Designing a minibinder against the phosphatase KdsC

The target is 3-deoxy-D-manno-octulosonate 8-phosphate phosphatase KdsC from Pseudoalteromonas.

Target sequence: MNIENAKKIRMVILDVDGVMTNGLVGYQAEQRVKFFHSQDDHLIRMTIREGLPVGIISGRADPANTEHADELGMAPCYFGEIVKLNAFTRLLETYQLSAEQCLYMGDDLMDIPVMRLVGVAVCPADATPEAKEAAHWITNANGGHGAVREVLVALLKAQGLWQQATQRYLI

Starting binder sequence: MRRRRYPVVVYVDDEKNIPGVVELVREEMGLDPDDELVVEIEEHESPDGKRRFRLIASPRRRR

Structure prediction before any mutation:
């Protein structure tokens, strides 16, 4: 991760499916089932506690997304966004941020217009080839398997926040 | 497959679906039949007024 660009970041924005999850959909009866990674969640809470908002732009309006985001204190959250760039534009206006001040993590074609604008664009190791080409950085971990944790650890280190964020764990 | 030992969080919209969802969790984690899975279940009412279940599933070590 480029340290100079990482120091400018004031908001983290995550896709859900394929980033916070592995992108697969299970079904139990007619219920759609997806899995969130607990260690990603820990770093999301930690990052928010250190004063960096962690939000969502998702094309899907899944109730699980809303409930999980609320549980973690994630904000802002934009769900059901077919054209993610529209949501991103509203986010910048609402929070008076430049695109350079945002980190965006996406995995597929619909993420690319946002990834091309942000100061730090990231994708998981199992993202589509097109998203990888658009990303500034590709994680070692797959989506839903620690990719978010990997990015947030690197971001907190680049901003000089890692030591204070982990002080309670005596490391 | 044993390398997938991280706890997961999953949401279930009907109590009757919990056993089947737990089996999906075992498959996602790549657990062997004799591996234990510890599931914490939290029930809550969603903003739409429906009962929902938040499952926190952790693989348990055999020791």
């Amino acid at each position: 991760m480029n340290i100079e660009n990482a120091k400018k970041i004031r908001m983290v924005i995550l896709d859900v499916d394929g980033v916070m999850t592995n992108g697969l959909v299970g079904y139990q009866a007619e219920q759609r089932v997806k899995f969130f990674h607990s260690q990603d969640d820990h770093l999301i809470r930690m990052t928010i506690r250190e004063g960096l908002p962690v939000g969502i732009i998702s094309g899907r309006a899944d109730p699980a997304n809303t409930e999980h985001a609320d549980e973690l204190g994630m904000a802002p959250c934009y769900f059901g966004e077919i054209v993610k760039l529209n949501a991103f534009t509203r986010l910048l206006e609402t929070y008076q941020l430049s695109a350079e001040q945002c980190l965006y993590m996406g995995d597929d074609l619909m993420d690319i217009p946002v990834m091309r604008l942000v100061g730090v664009a990231v994708c998981p190791a199992d993202a589509t080839p097109e998203a990888k080409e658009a990303a500034h950085w590709i994680t070692n971990a797959n989506g839903g398997h620690g990719a978010v944790r990997e990015v947030l650890v690197a971001l907190l280190k680049a901003q000089g926040l890692w030591q204070q964020a982990t002080q309670r764990y005596l490391i | 497959m044993r390398r997938r030992r991280y706890p997961v969080v999953v949401y279930v919209d009907d109590e009757k679906n919990i056993p089947g969802v737990v089996e999906l969790v075992r498959e996602e984690m790549g657990l062997d039949p004799d591996d234990e899975l510890v599931v914490e279940i939290e029930e809550h009412e969603s903003p739409d007024g429906k009962r929902r279940f938040r499952l926190i599933a952790s693989p348990r070590r055999r020791r």

All structures and binding effects described here are computed, not measured.

With D14Y+V21S applied to the starting design, binding is predicted to be reduced. Binder V21 rests against target Q28 and V33, while D14 only grazes target Q31. The variant cannot be placed reliably on the target. Serine may be too small and polar to replace valine, though the new tyrosine could also contribute.

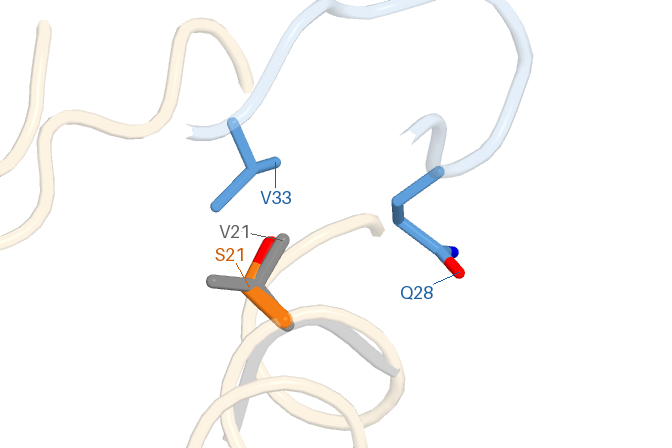
V21S beside target Q28 and V33, with the old side chain gray, the new one orange and target residues blue. Each close-up shows one of several predicted models, with close polar atoms joined by dashes; some don't hold up in repeat predictions, and the text doesn't count them.

Predicted binding after R4K+R54F deteriorates relative to the starting design. Binder R4 has no stable contact, and R54 lies against target E71, near the like charge of target R45. Phenylalanine would remove that repulsion but put a nonpolar ring beside an acid, possibly a poor trade. No dependable pose emerges.

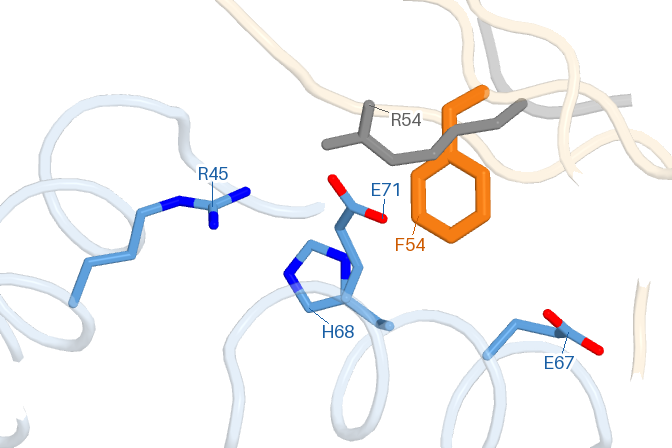
R54F with target R45, E67, H68 and E71.

What V10L+E28R does is reduce modelled binding, so the starting design remains the current lead. Both original residues touch target F35, and E28 hydrogen bonds to target N22 and H145. Larger side chains may crowd this patch, but the variant's placement is uncertain.

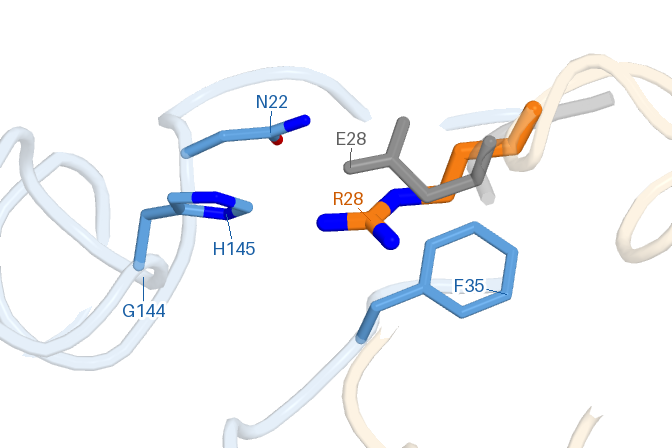
E28R with target N22, F35, G144 and H145.

Compared with the current lead, D13F+H44Y is predicted to bind better. In a binder loop, F13 keeps the backbone hydrogen bond to target Q31 and reaches target P63 and A64, nonpolar partners suited to a ring. On the second strand, Y44 adds a hydrogen bond to target E67. Binder R54 also forms a salt bridge with target E71 and no longer sits close to target R45. Either change may be responsible, and both are carried forward.

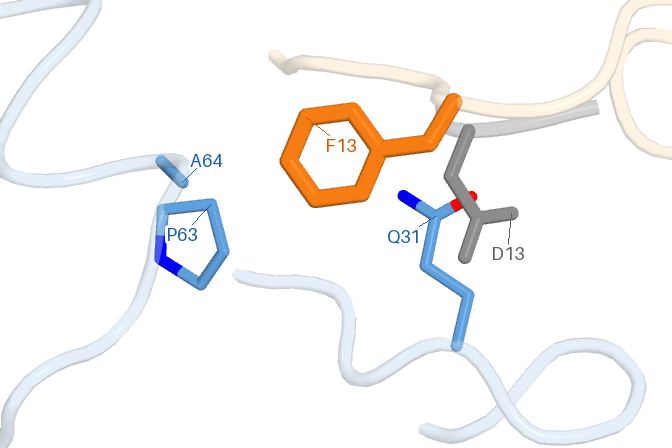
D13F with target Q31, P63 and A64.

The R2Q+Y6H+P47V variant's predicted affinity increases. All three positions lie in loops. H6 retains the tyrosine's packing against target H37 and Q39 and adds a hydrogen bond to Q39, plausibly a better polar match. Binder Q2 makes no lasting contact, V47 skims target D70, and S46 regains a hydrogen bond to target E67 seen in the starting design. This variant becomes the current lead.

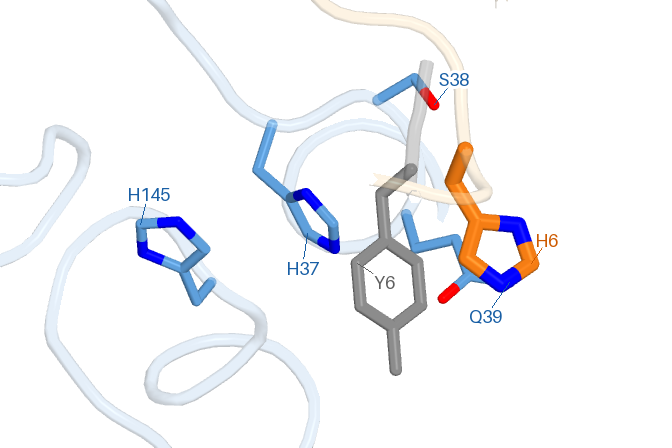
Y6H with target H37, S38, Q39 and H145.

If Y11R+V21M+R54F is made, binding is expected to be much poorer. Binder Y11, on the first strand, nestles among target F36, A64, E67 and H68 and hydrogen bonds to H68. The changes remove this ring and the salt bridge to target E71, and lengthen the side chain facing target Q28 and V33. Any of these could explain why no convincing complex forms.

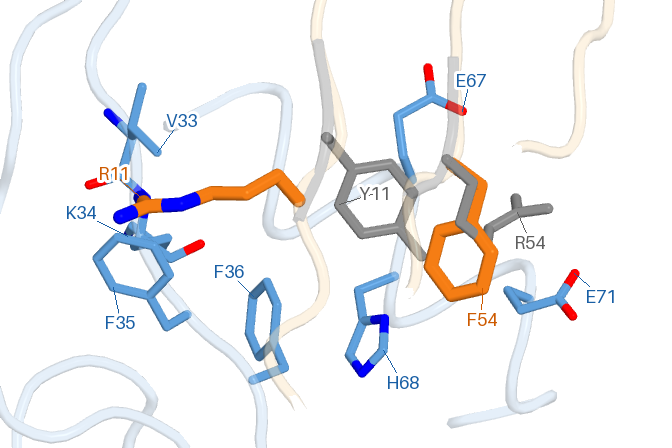
Y11R+R54F overlaid on the earlier design's pose, with target F36, E67, H68 and E71.

With E28D+R54L applied, computed binding is greatly reduced. The shorter aspartate may not reach target N22 as glutamate does, and leucine cannot form a salt bridge with target E71. Without a trustworthy pose, both explanations remain tentative.

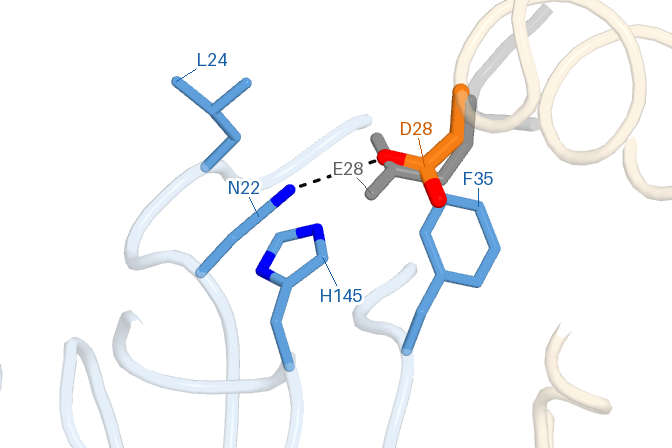
E28D with target N22, L24, F35 and H145.

Predicted binding after Y11S+N17Q deteriorates sharply. Serine probably leaves the tyrosine's space beside target F36 and H68 unfilled. Glutamine also lengthens a helix residue that leans on target Q28, so the loss cannot be assigned to position 11 alone. The variant's position on the target is unresolved.

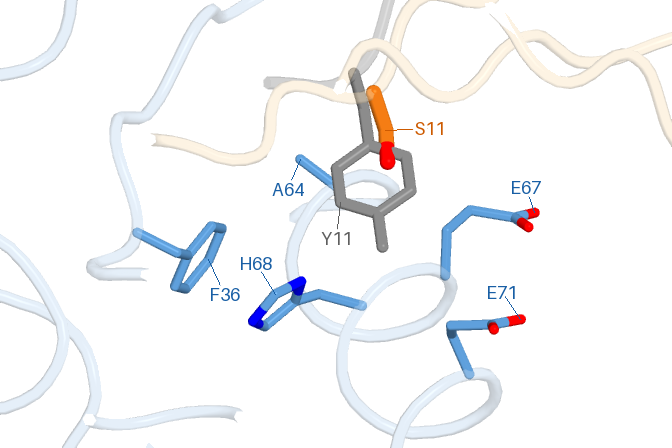
Y11S with target F36, A64, E67, H68 and E71.

What R4Y+E28A does is boost modelled binding substantially. In the current lead, R4 touches target H145 and hydrogen bonds to the backbone of target G144. Y4 instead lies against target F35 and H145 and takes over the hydrogen bond to target N22 from binder E28. A28 still touches F35, and its small size may make room for the ring. Binder M1 now meets target L24, while Q2 hydrogen bonds to target N142 and contacts H145. Both changes are kept.

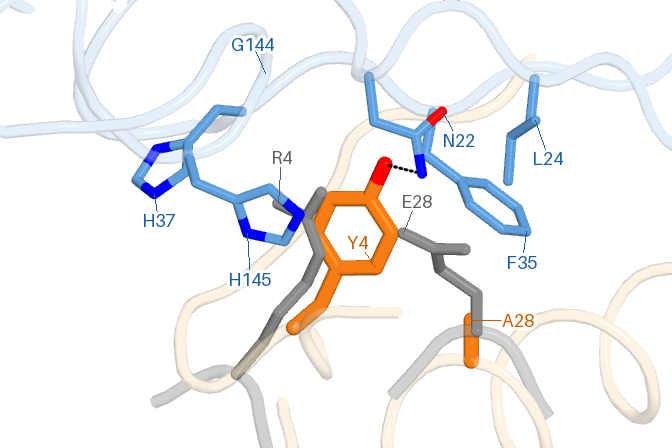
R4Y+E28A with target N22, F35, G144 and H145.

Against the current lead, V25T+S46G is predicted to bind better. T25, similar in shape to valine, preserves the helix's contact with target F35. G46 gives up a hydrogen bond to target E67, but neighboring V47 gains a backbone hydrogen bond to E67 and touches target T66, perhaps because glycine lets the chain settle differently. Binder L24 also reaches target Q28, while V8 loosens from F35 and R52 loses its salt bridge to E67. The pair is carried forward.

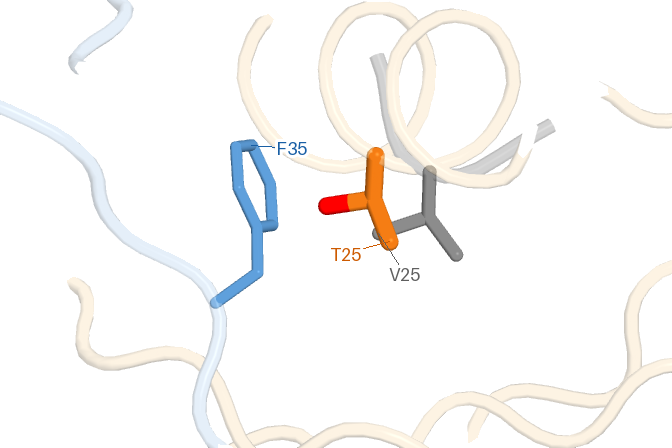
V25T with target F35.

The V10A+I41V variant's predicted affinity decreases greatly, and no reliable pose is found. Binder I41 has no regular target contact, whereas V10 sits against target F35. Alanine may be too small to maintain that packing, although trimming position 41 could also disturb the binder's fold.

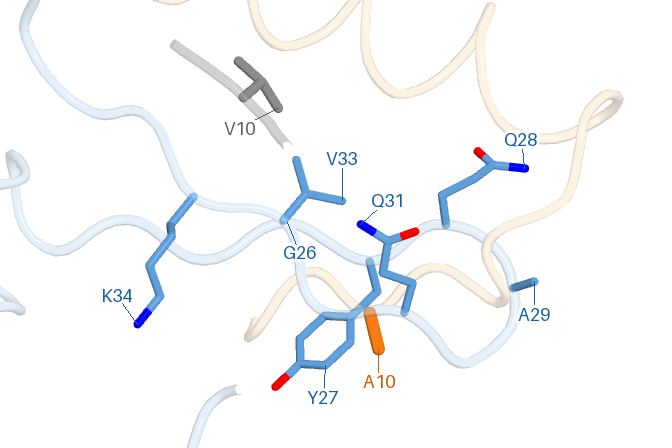
V10A overlaid on the earlier design's pose, with target Q28, Q31, V33 and K34.

If F53Y+I56V is made, binding is expected to be comparable. Neither position on the binder's third strand engages the target before or after these conservative changes, which fits the neutral result. The current lead stays as it is.

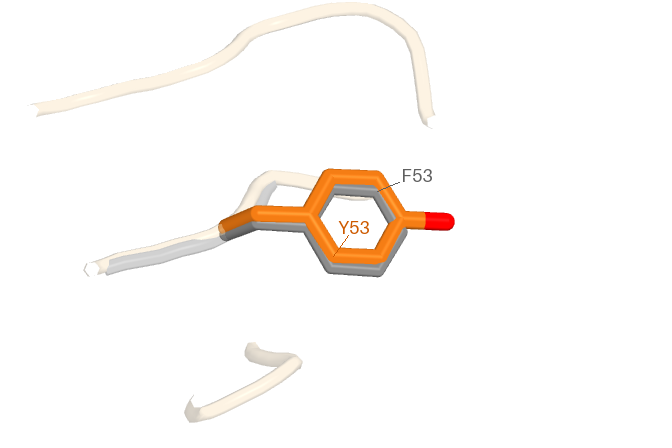
F53Y, with no target residue near enough to draw.

With V9M+V10L applied, computed binding is strongly reduced. Binder V9 pairs its backbone with target F36 and touches target H68, next to the contact between V10 and target F35. Valine's branched shape favors strands, and longer replacements may upset this pairing, though the variant gives no clear pose to confirm it.

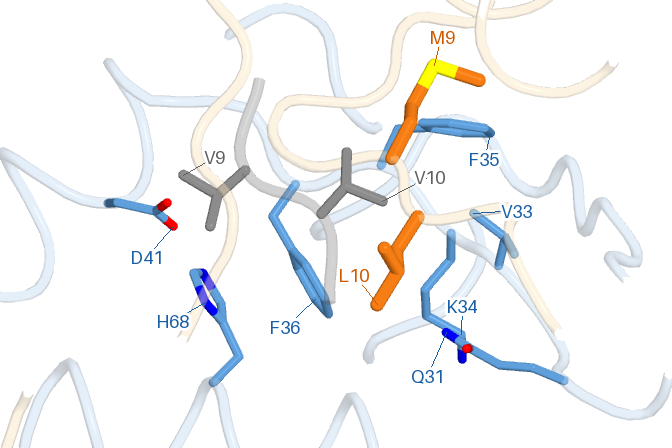
V9M+V10L overlaid on the earlier design's pose, with target V33, F35, F36 and H68.

Predicted binding after E15R+D34P+F53Y remains comparable. None of these residues, old or new, holds a steady contact with the target. Elsewhere, binder V8 regains its packing against target F35 while binder L24 loses target Q28. The changes from this step are not kept.

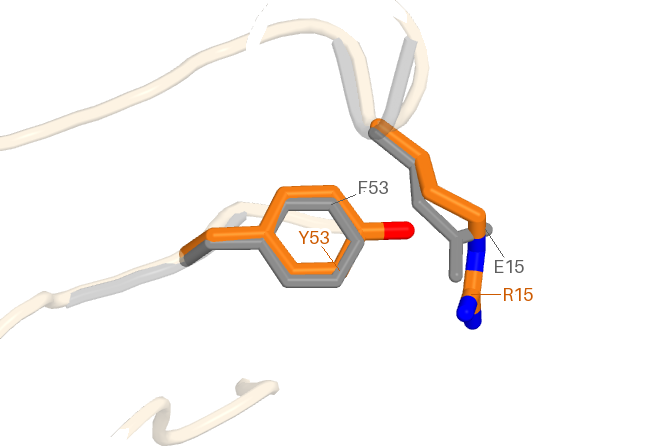
E15R+F53Y, with no target residue near enough to draw.

What V8I+V12A does is reduce modelled binding severely. Both valines on the first strand only brush the target. I8 now presses against target F35, and A12 meets target P63 and A64 and makes a backbone hydrogen bond to E67. However, binder V9 exchanges target H68 for S38, and Y11 gains target E71 while losing A64 and its backbone hydrogen bond to Q31. The strand appears to have shifted, and its new contacts may not repay those lost.

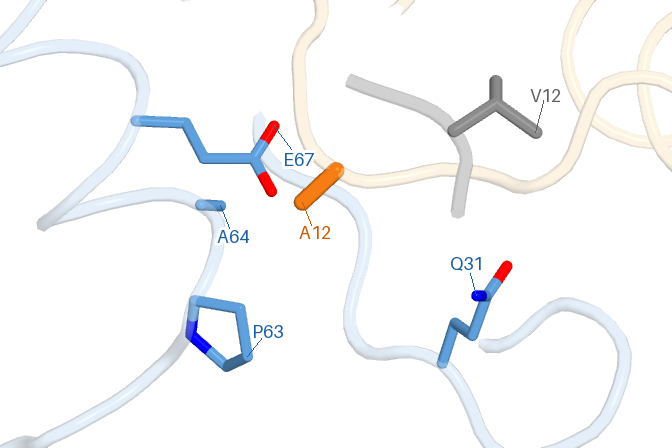
V12A with target Q31, P63, A64 and E67.

Relative to the current lead, V10A+K50R is predicted to bind far worse. Binder K50 has no persistent target contact, and the variant cannot be positioned with confidence. V10A has now fared badly with two different partners, which suggests that reduced packing against target F35 is the shared cause.

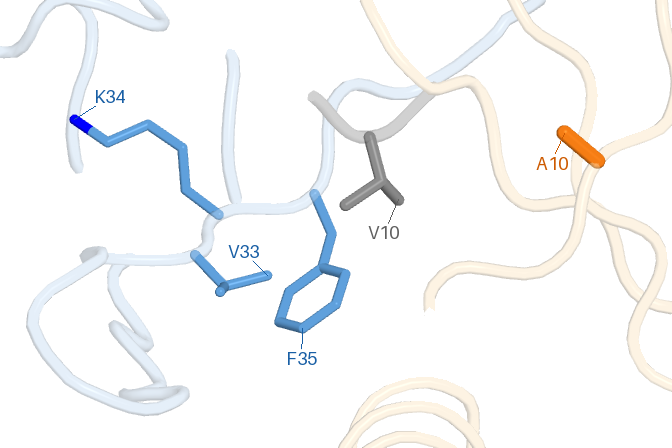
V10A overlaid on the earlier design's pose, with target V33, K34 and F35.

The best design overall carries R2Q+R4Y+Y6H+D13F+V25T+E28A+H44Y+S46G+P47V. It has a confidently modelled interface and is predicted to bind far better than the starting design.

Final binder sequence: MQRYRHPVVVYVFDEKNIPGVVELTREAMGLDPDDELVVEIEEYEGVDGKRRFRLIASPRRRR

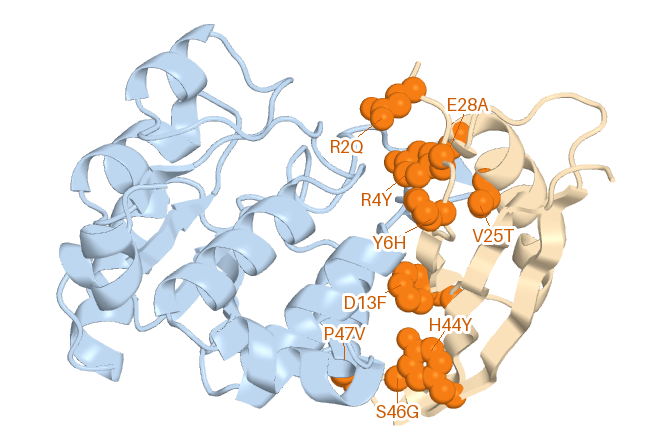
The whole final complex, with the target pale blue, the binder pale orange and side chains that differ from the start as orange spheres.

The predictions favor a binder whose first strand and flanking loops lie along the target, with backbone hydrogen bonds from P7 to target S38, V9 to target F36, and Y11 and F13 to target Q31. They favor valines at positions 9 and 10, tyrosine at 11 against target H68, and an aromatic ring at 13 over target P63 and A64. On the binder's helix, compact side chains suit the surface, with V21 against target V33, and T25 and A28 against target F35.

Around this core, the favored side chains combine packing with polar bonds: Y4 to target N22, alongside a small residue at binder position 28, Y44 to target E67, and R54 to target E71. Histidine at 6 and the G46 and V47 pair also accompany predicted gains. Because the changes came in groups, these individual preferences are inferences. The predictions argue against shrinking or enlarging V10, removing the ring of Y11, making R54 nonpolar, or adding contacts that pull the first strand out of place.